Substitutions in a minibinder against a YqgE/AlgH family protein

The target is a YqgE/AlgH family protein from Bacteroidota, or possibly one domain of it.

Target sequence: MKAGQFIHASSLLDDSIFEKAVIFITEYNAKGAMGFIVNRQFPRGLTELEEFRHGLPFPLYEGGPVDQEHLFFVHQRPDLVPGGTPVTEKLYYGGDFKTAVAQINKRVLTGQDIKIFIGYCGWDQGELEAEIAEGSWTVTDSEVLFT

Starting minibinder: MRRLSVSSYLQLYRAFKRILKEYFSDEEIEKAKESFRDFFKEVLLELNSGKLTEEEFYDEVYEFIREVKKQ

The two are predicted to dock like this:
Amino acid sequence: MKAGQFIHASSLLDDSIFEKAVIFITEYNAKGAMGFIVNRQFPRGLTELEEFRHGLPFPLYEGGPVDQEHLFFVHQRPDLVPGGTPVTEKLYYGGDFKTAVAQINKRVLTGQDIKIFIGYCGWDQGELEAEIAEGSWTVTDSEVLFT
Amino acid sequence: MRRLSVSSYLQLYRAFKRILKEYFSDEEIEKAKESFRDFFKEVLLELNSGKLTEEEFYDEVYEFIREVKKQ
């Protein structure tokens, strides 16, 4: 298990808030893990938030239950968005969001380059490993975040 | 402010399901599963924000069950 992999909720999680969730893992280390649900588009877009109301519409995803007061993002354009943390050779977590939104409004960043999340998923040390071992999640390597 | 790990969410969800089975049949739970899920999501947000203690979380669960049974 490493950052850049996906996990899929098994049927053991049916009827939970994680039912059928696909989570992209952005951090996996001795202190725990962090990731975002990538298959749950939020019903409202970026311009329905007051701060961004004058820009272009852009989809938001329900990334997880933690810190739903804030937006997070993953992208593959470090040439356009500075300050991100590498997740893989091509993918970055976070960075200068004001710049990212400006690049969206210029139409040089698209949904093929960036996903924006409301909240995140977190695991404390050892928890994700235990959940995988009990069969709650299946790890996959064959998926991509952007096509 | 507060962080509730995925594991903690799942533990509380399993406790919620166990309590529901004490008061509702499997058929009743299946018919109302969206409502039970929506309630659980809401009360977990309150727990995660610090508006509720874990004891108060369970109090809200039993109060919800009482309200559902009145209908």
């Amino acid at each position: 298990m490493k950052a850049g992999q996906f996990i899929h909720a098994s049927s053991l999680l049916d009827d939970s808030i994680f039912e059928k969730a696909v989570i992209f893992i952005t951090e996996y280390n001795a202190k725990g893990a962090m990731g975002f649900i990538v298959n749950r588009q939020f019903p409202r877009g970026l311009t329905e938030l007051e701060e961004f109301r004058h820009g272009l519409p852009f989809p938001l995803y329900e990334g997880g239950p933690v810190d739903q007061e804030h937006l997070f993002f993953v992208h593959q354009r470090p040439d356009l968005v500075p300050g991100g943390t590498p997740v893989t050779e091509k993918l970055y977590y976070g960075g200068d969001f004001k710049t990212a939104v400006a690049q969206i409004n210029k139409r040089v960043l698209t949904g093929q380059d960036i996903k924006i999340f409301i909240g995140y998923c977190g695991w404390d040390q050892g928890e994700l490993e235990a959940e995988i071992a009990e069969g709650s999640w299946t790890v996959t390597d064959s998926e991509v975040l952007f096509t | 402010m507060r962080r509730l790990s995925v594991s903690s969410y799942l533990q509380l969800y399993r406790a919620f399901k166990r309590i529901l089975k004490e008061y509702f049949s499997d058929e009743e739970i299946e018919k109302a599963k969206e409502s039970f899920r929506d309630f659980f999501k809401e009360v977990l947000l309150e727990l995660n924000s610090g508006k509720l203690t874990e004891e108060e979380f369970y109090d809200e669960v039993y109060e919800f069950i009482r309200e559902v049974k009145k209908q």

All structures and binding effects here are predictions rather than measurements, and they may be mistaken.

1. We begin with L10->K and F40->E in the binder, which together are predicted to weaken binding sharply. L10, in the first helix, lies against the target's L13 and F18, while F40, in the second, grazes the target's I17. With both replaced, no reliable complex emerges. Charges probably suit these greasy surroundings poorly, though we cannot separate the two effects. We keep the starting design.

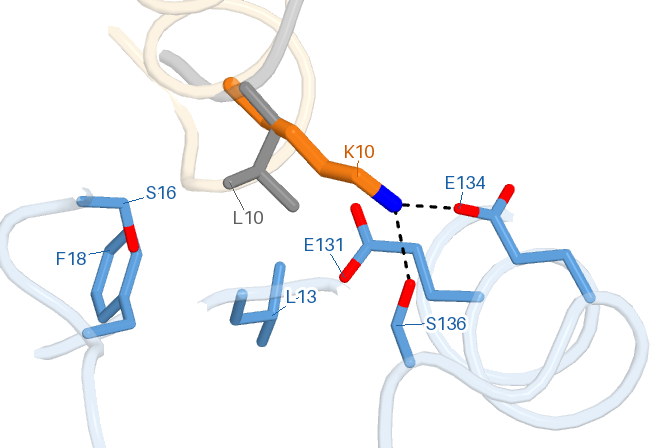
L10->K near the target's L13, F18 and E131, with the old side chain gray, the new one orange and target residues blue. The close-ups each come from a single predicted structure, whose polar contacts are dashed; a bond that most other predictions lack is treated as absent in the text.

2. Next is E34->Q, in the binder's second helix, and predicted affinity stays about level. Neither side chain makes a lasting contact with the target, which may be why the charge matters so little. The substitution is not kept.

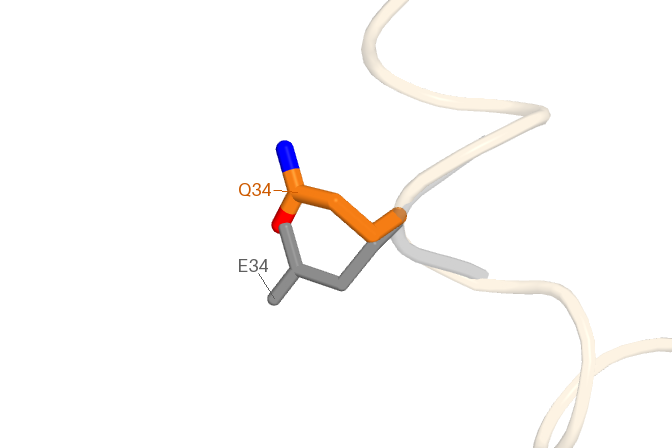
E34->Q, with no target residue close enough to be drawn.

3. With V6->Y, predicted affinity falls steeply. The binder's V6, at the start of the first helix, nestles among the target's F18, C121 and W123, and its backbone hydrogen-bonds to that of the target's G122. Tyrosine leaves no dependable binding arrangement, presumably because its ring is too large for the site.

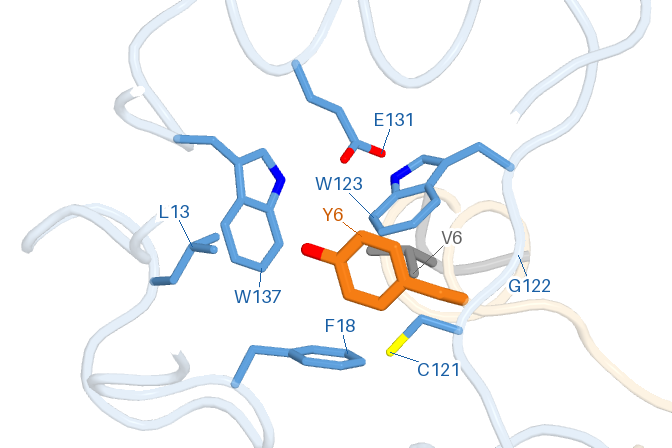
V6->Y beside the target's F18, C121, G122 and W123.

4. L4->E, in the binder's opening loop, makes little difference to predicted binding. Leucine only brushes the target's V66, and glutamate brushes both P65 and V66. Elsewhere the binder's R3 leaves V66, its L10 reaches the target's E131, and its Y13 and R14 gain hydrogen bonds, with no net benefit. We stay with the starting design.

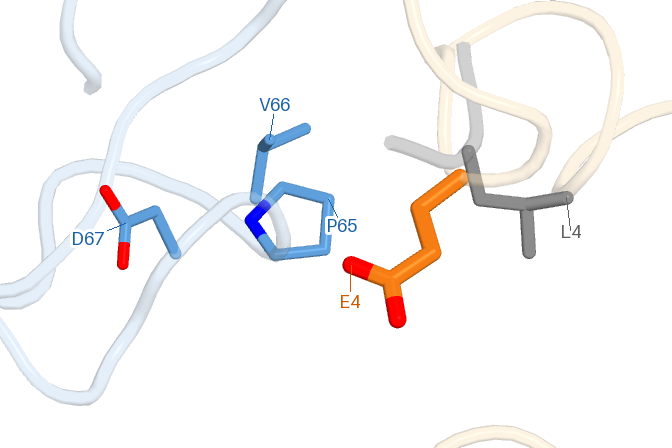
L4->E near the target's P65, V66 and D67.

5. The substitution Y13->F is predicted to strengthen binding. The binder's Y13, in the first helix, rests on the target's loop at D15 and S16 and hydrogen-bonds to the D15 backbone. Phenylalanine gives up that bond but covers the same residues. The ring seems to be the useful part, and the hydroxyl may not repay the cost of shedding its water. This becomes the best design so far.

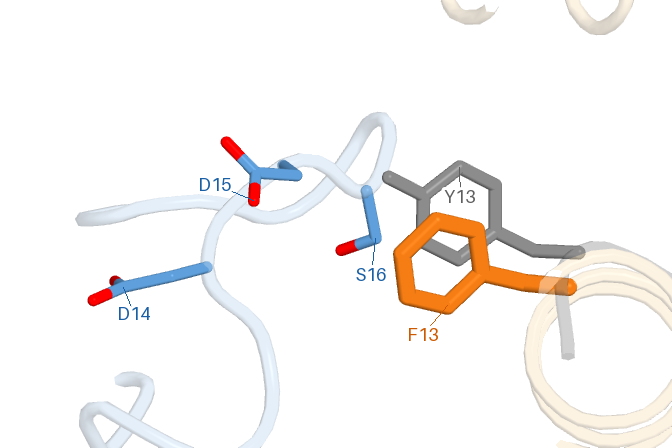
Y13->F beside the target's D14, D15 and S16.

6. Now we combine R3->Y and V6->E, and predicted affinity drops a long way. Before the change, the binder's R3 leans on the target's V66 and its V6 sits by the target's F18, C121 and W123. Afterward the complex cannot be modelled with confidence. Burying a charge at position 6 is the likely problem, although R3->Y may contribute.

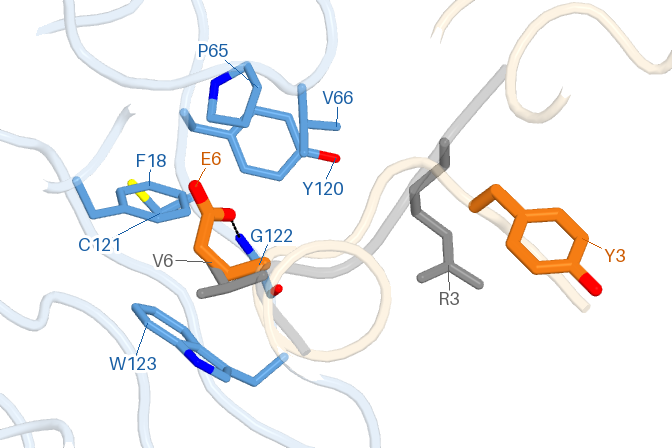
V6->E and R3->Y, with the target's F18, V66, C121 and W123.

7. F13->L together with N48->D is predicted to weaken binding. Leucine still touches the target's S16 but no longer covers D15, and the binder's K33 loses its salt bridge to that aspartate. In the binder's second helix, N48 only skims the target's P65, while D48 also comes near V66 and the acidic D67. Either the lost ring or the added charge could be responsible, and neither substitution is kept.

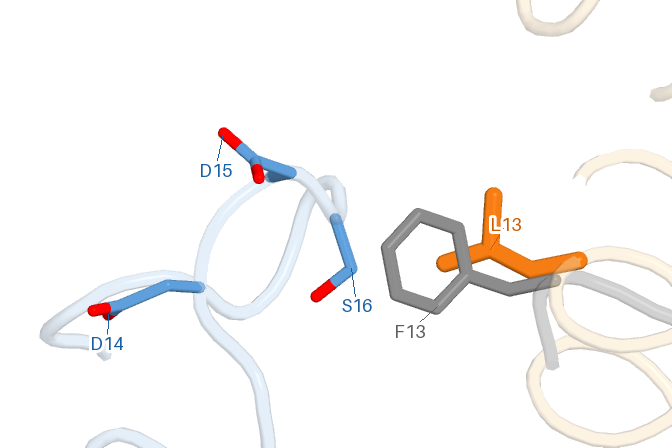
F13->L next to the target's D14, D15 and S16.

8. Predicted affinity falls with S7->D and Y9->W, both in the binder's first helix. Aspartate keeps the backbone hydrogen bond to the target's E131, but loses serine's side-chain bond and puts a negative charge beside the target's E127 and E131. Tryptophan retains tyrosine's contacts with the target's I17 and F18 and adds P65. Repulsion at position 7 is the more plausible cause, though the pair is not tested separately.

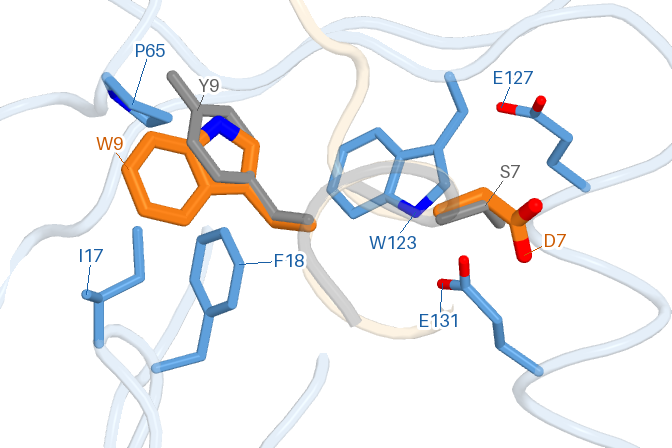
S7->D and Y9->W, with the target's I17, F18, P65, E127 and E131.

9. V6->L is predicted to weaken binding greatly. Valine fits against the target's F18, C121 and W123, whereas leucine gives no trustworthy placement of the binder. Both are hydrophobic, so shape appears to matter: leucine is longer and branches farther from the backbone.

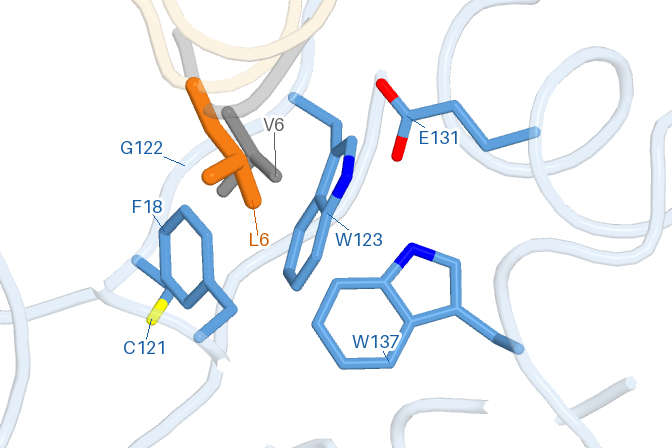
V6->L among the target's F18, C121, W123 and W137.

10. For V6->I with N48->W, predicted affinity is lower than for the best design so far. Isoleucine, branched like valine, still meets the target's F18, C121 and W123 and also reaches P65, but the backbone bond to G122 disappears. The binder's S5 and K33 also lose their links to the target's E127 and D15, although its L10 gains contact with E131. Tryptophan at 48 gives up asparagine's light touch on P65. The extra methyl may push the helix out of position, but we cannot exclude an effect of N48->W.

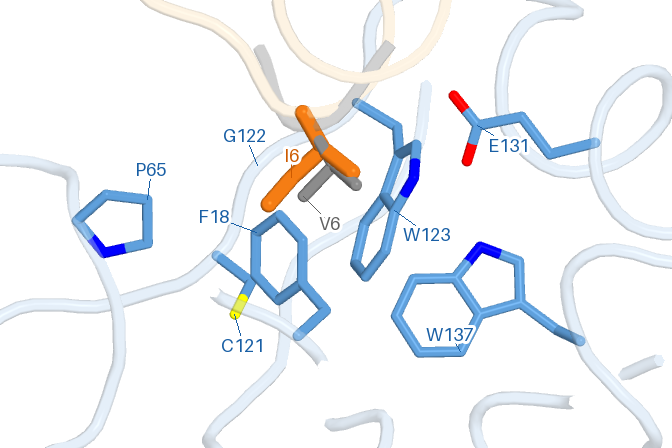
V6->I with the target's F18, P65, C121, G122 and W123.

11. R37->Q, in the binder's second helix, leaves predicted affinity essentially unchanged. A salt bridge with the target's D15 gives way to a hydrogen bond with its backbone, and the binder's R3 picks up the target's Y120. A neutral polar contact can apparently stand in for the charged one. We keep arginine.

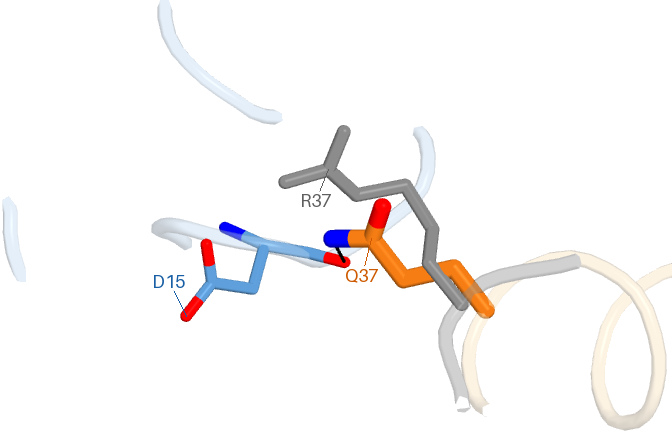
R37->Q near the target's D15.

12. Pairing V6->L with Y9->V brings a large fall in predicted affinity. The binder's V6 normally meets the target's F18, C121 and W123, and its Y9 covers I17 and F18, but this variant has no well-defined bound position. Leucine alone does the same in variant 9, so we learn little about position 9.

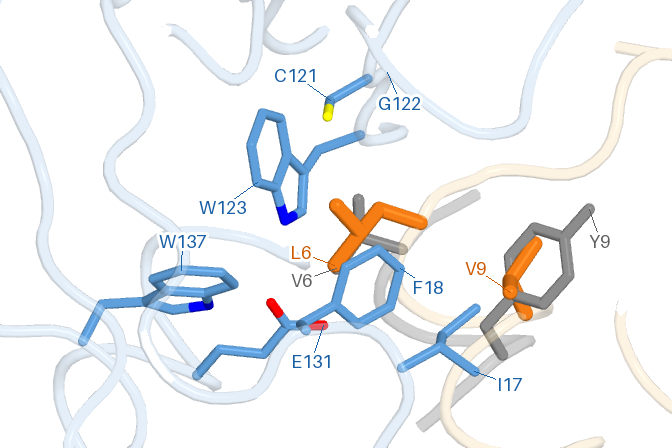
V6->L and Y9->V, with the target's I17, F18, C121 and W123.

13. With V6->H, binding is predicted to be much weaker. Valine's snug fit by the target's F18, C121 and W123 is replaced by no convincing complex at all. Histidine is both bulkier and more polar, and either property could exclude it.

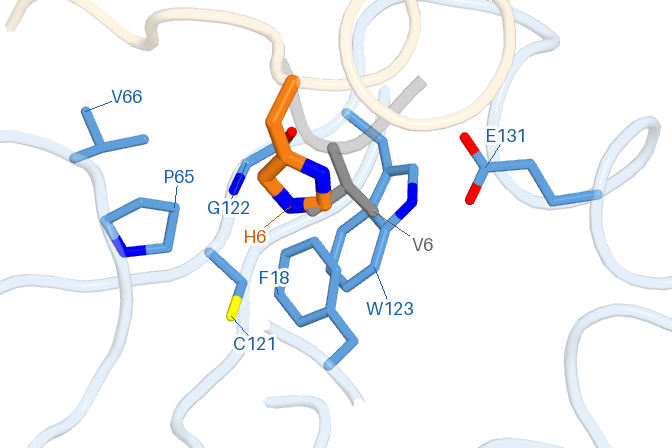
V6->H beside the target's F18, C121, G122 and W123.

14. Y9->F has no clear effect on predicted affinity. Phenylalanine keeps tyrosine's contacts with the target's I17 and F18 and adds P65. The binder's L44 also meets I17, and its N48 hydrogen-bonds to the P65 backbone, yet these additions bring no evident gain. The hydroxyl looks dispensable, but the best design so far retains it.

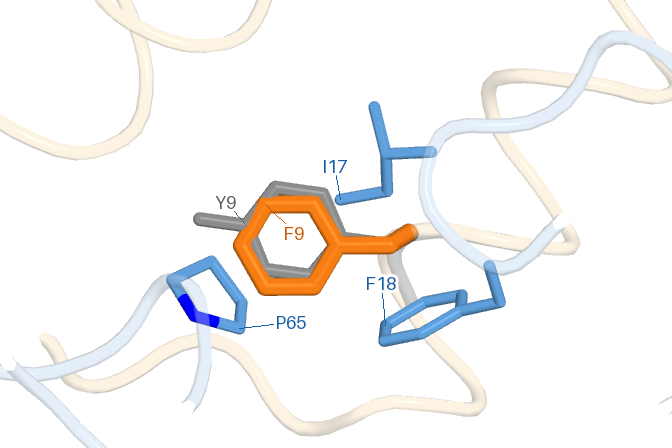
Y9->F with the target's I17, F18 and P65.

15. M1->H and V6->Y together send predicted affinity far down. The binder's M1 has no persistent target contact, while its V6 holds the site at the target's F18, C121 and W123. The variant cannot be placed reliably, just as in variant 3, so tyrosine is enough to account for the result.

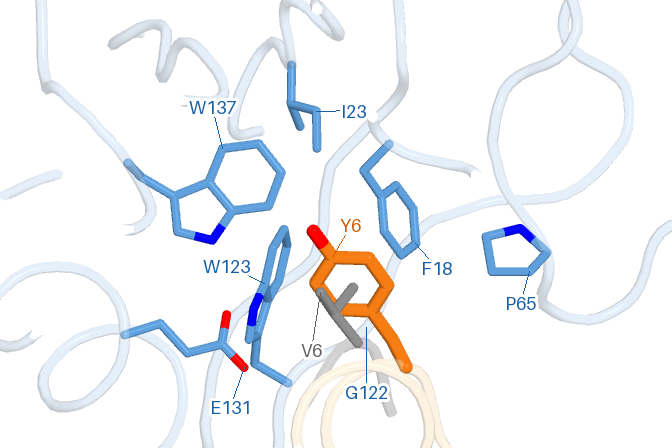
V6->Y near the target's F18, G122, W123 and W137.

16. With S5->T and R37->K, predicted affinity rises. In the binder's opening loop, threonine preserves serine's hydrogen bond to the target's E127 and adds close contact with G122, W123, D124 and E127, plausibly thanks to its methyl group. Lysine lies along the target's D15 and forms salt bridges to both D15 and E19, where the arginine it replaces reaches only D15. The binder's L44 and N48 gain the same contacts as in variant 14. Either substitution could supply the benefit, and both join the best design so far.

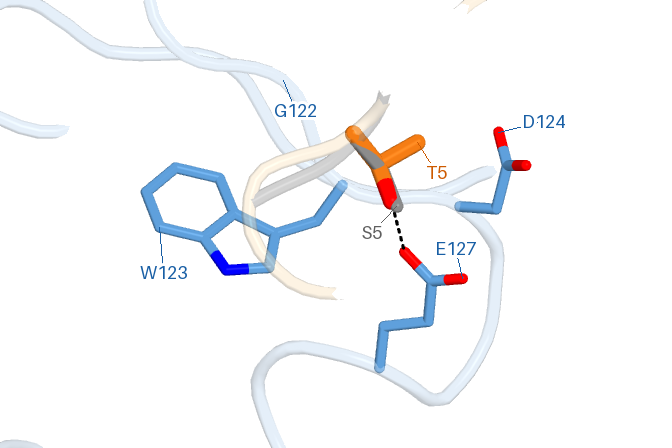
S5->T with the target's G122, W123, D124 and E127.

17. S7->G is predicted to weaken binding. Glycine keeps the backbone hydrogen bond to the target's E131 but loses serine's contact with E127, and the binder's T5 draws away from the target's D124 and E127. The binder's Y9 shifts from the target's P65 toward S16 and the I17 backbone. A small side chain seems to help seat this end of the helix, and glycine may also make it more flexible. Serine stays.

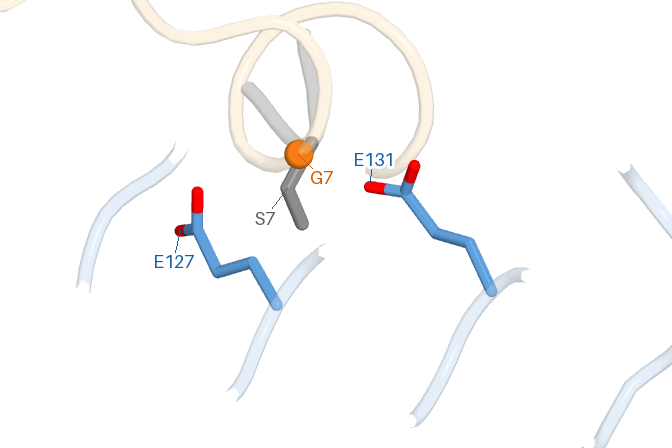
S7->G near the target's E127 and E131.

18. The combination of R14->Y and K33->R is predicted to strengthen binding. In the binder's second helix, arginine keeps lysine's salt bridge to the target's D15 and also rests against that residue. Position 14, in the first helix, remains peripheral, trading a faint contact with the target's E134 for faint ones with L12, L13 and S136. The binder's R3 loses a salt bridge to the target's D124. The closer fit at D15 may help, but the contacts do not settle which substitution matters. We carry both forward.

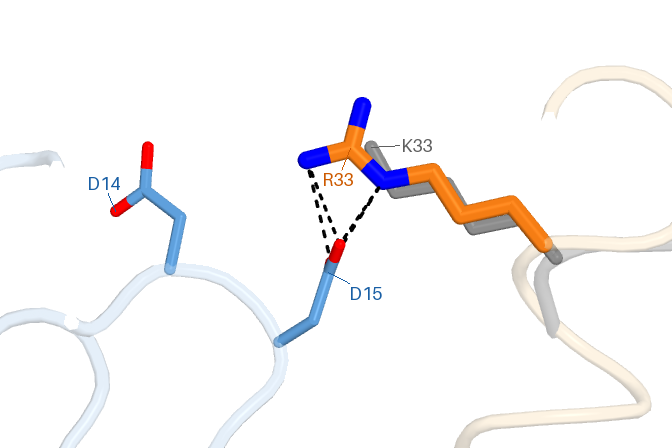
K33->R beside the target's D14 and D15.

19. Y9->F with F13->D lowers predicted affinity substantially. Position 9 keeps its contacts with the target's I17, F18 and P65. Aspartate at 13 touches the target's S16 but no longer covers D15, and a new hydrogen bond from the binder's K17 to the target's D14 backbone does not compensate. Since Y9->F is neutral in variant 14, suspicion falls on F13->D, which removes a ring and brings negative charge to an acidic loop. Neither is kept.

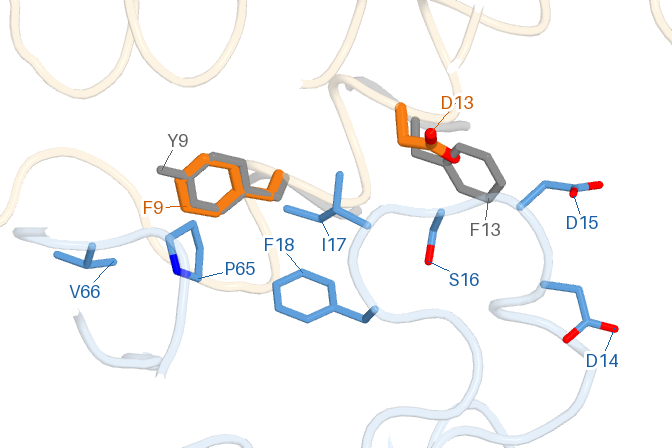
Y9->F and F13->D, with the target's D14, D15, S16, I17, F18 and P65.

The best design overall is variant 18, which carries S5->T, Y13->F, R14->Y, K33->R and R37->K. Its interface is modelled with confidence, and its predicted affinity is far above that of the starting design.

Final sequence: MRRLTVSSYLQLFYAFKRILKEYFSDEEIEKARESFKDFFKEVLLELNSGKLTEEEFYDEVYEFIREVKKQ

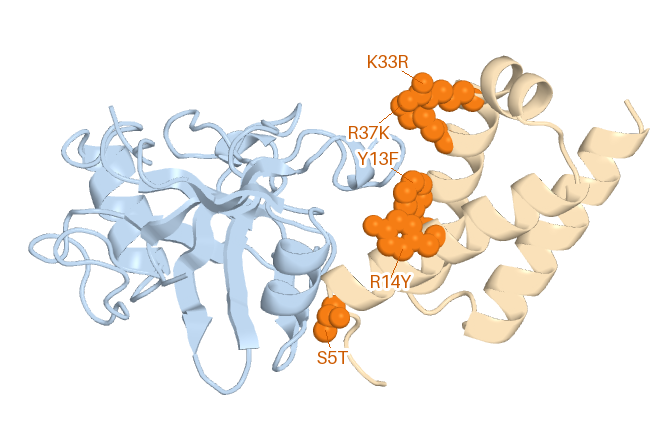
The final complex, with the target pale blue, the binder pale orange and the side chains that differ from the start as orange spheres.

So what does this target want? Above all, the predictions favor valine at binder position 6, fitted against the target's F18, C121 and W123 and bonded through its backbone to G122. Every variant with a larger or more polar residue there is predicted to bind less well. Around it, they favor a hydrophobic face on the first helix: an aromatic ring at 9 over the target's I17, F18 and P65, leucine at 10 against L13 and F18, and phenylalanine at 13 over D15 and S16.

The target's acidic residues border this patch. Near its E127 and E131, the preferred design has small hydroxyl-bearing side chains, T5 and S7. Facing its D15 and E19 are the binder's R33 and K37, although glutamine is tolerated at 37. The binder's L44 and N48 add supporting contacts at the target's I17 and P65, while positions 4 and 34 appear forgiving. The predictions argue against extra bulk at 6, glycine at 7 and losing the ring at 13. With less certainty, since these changes come in pairs, they also argue against charges in the hydrophobic patch and acidic side chains at 7 or 13.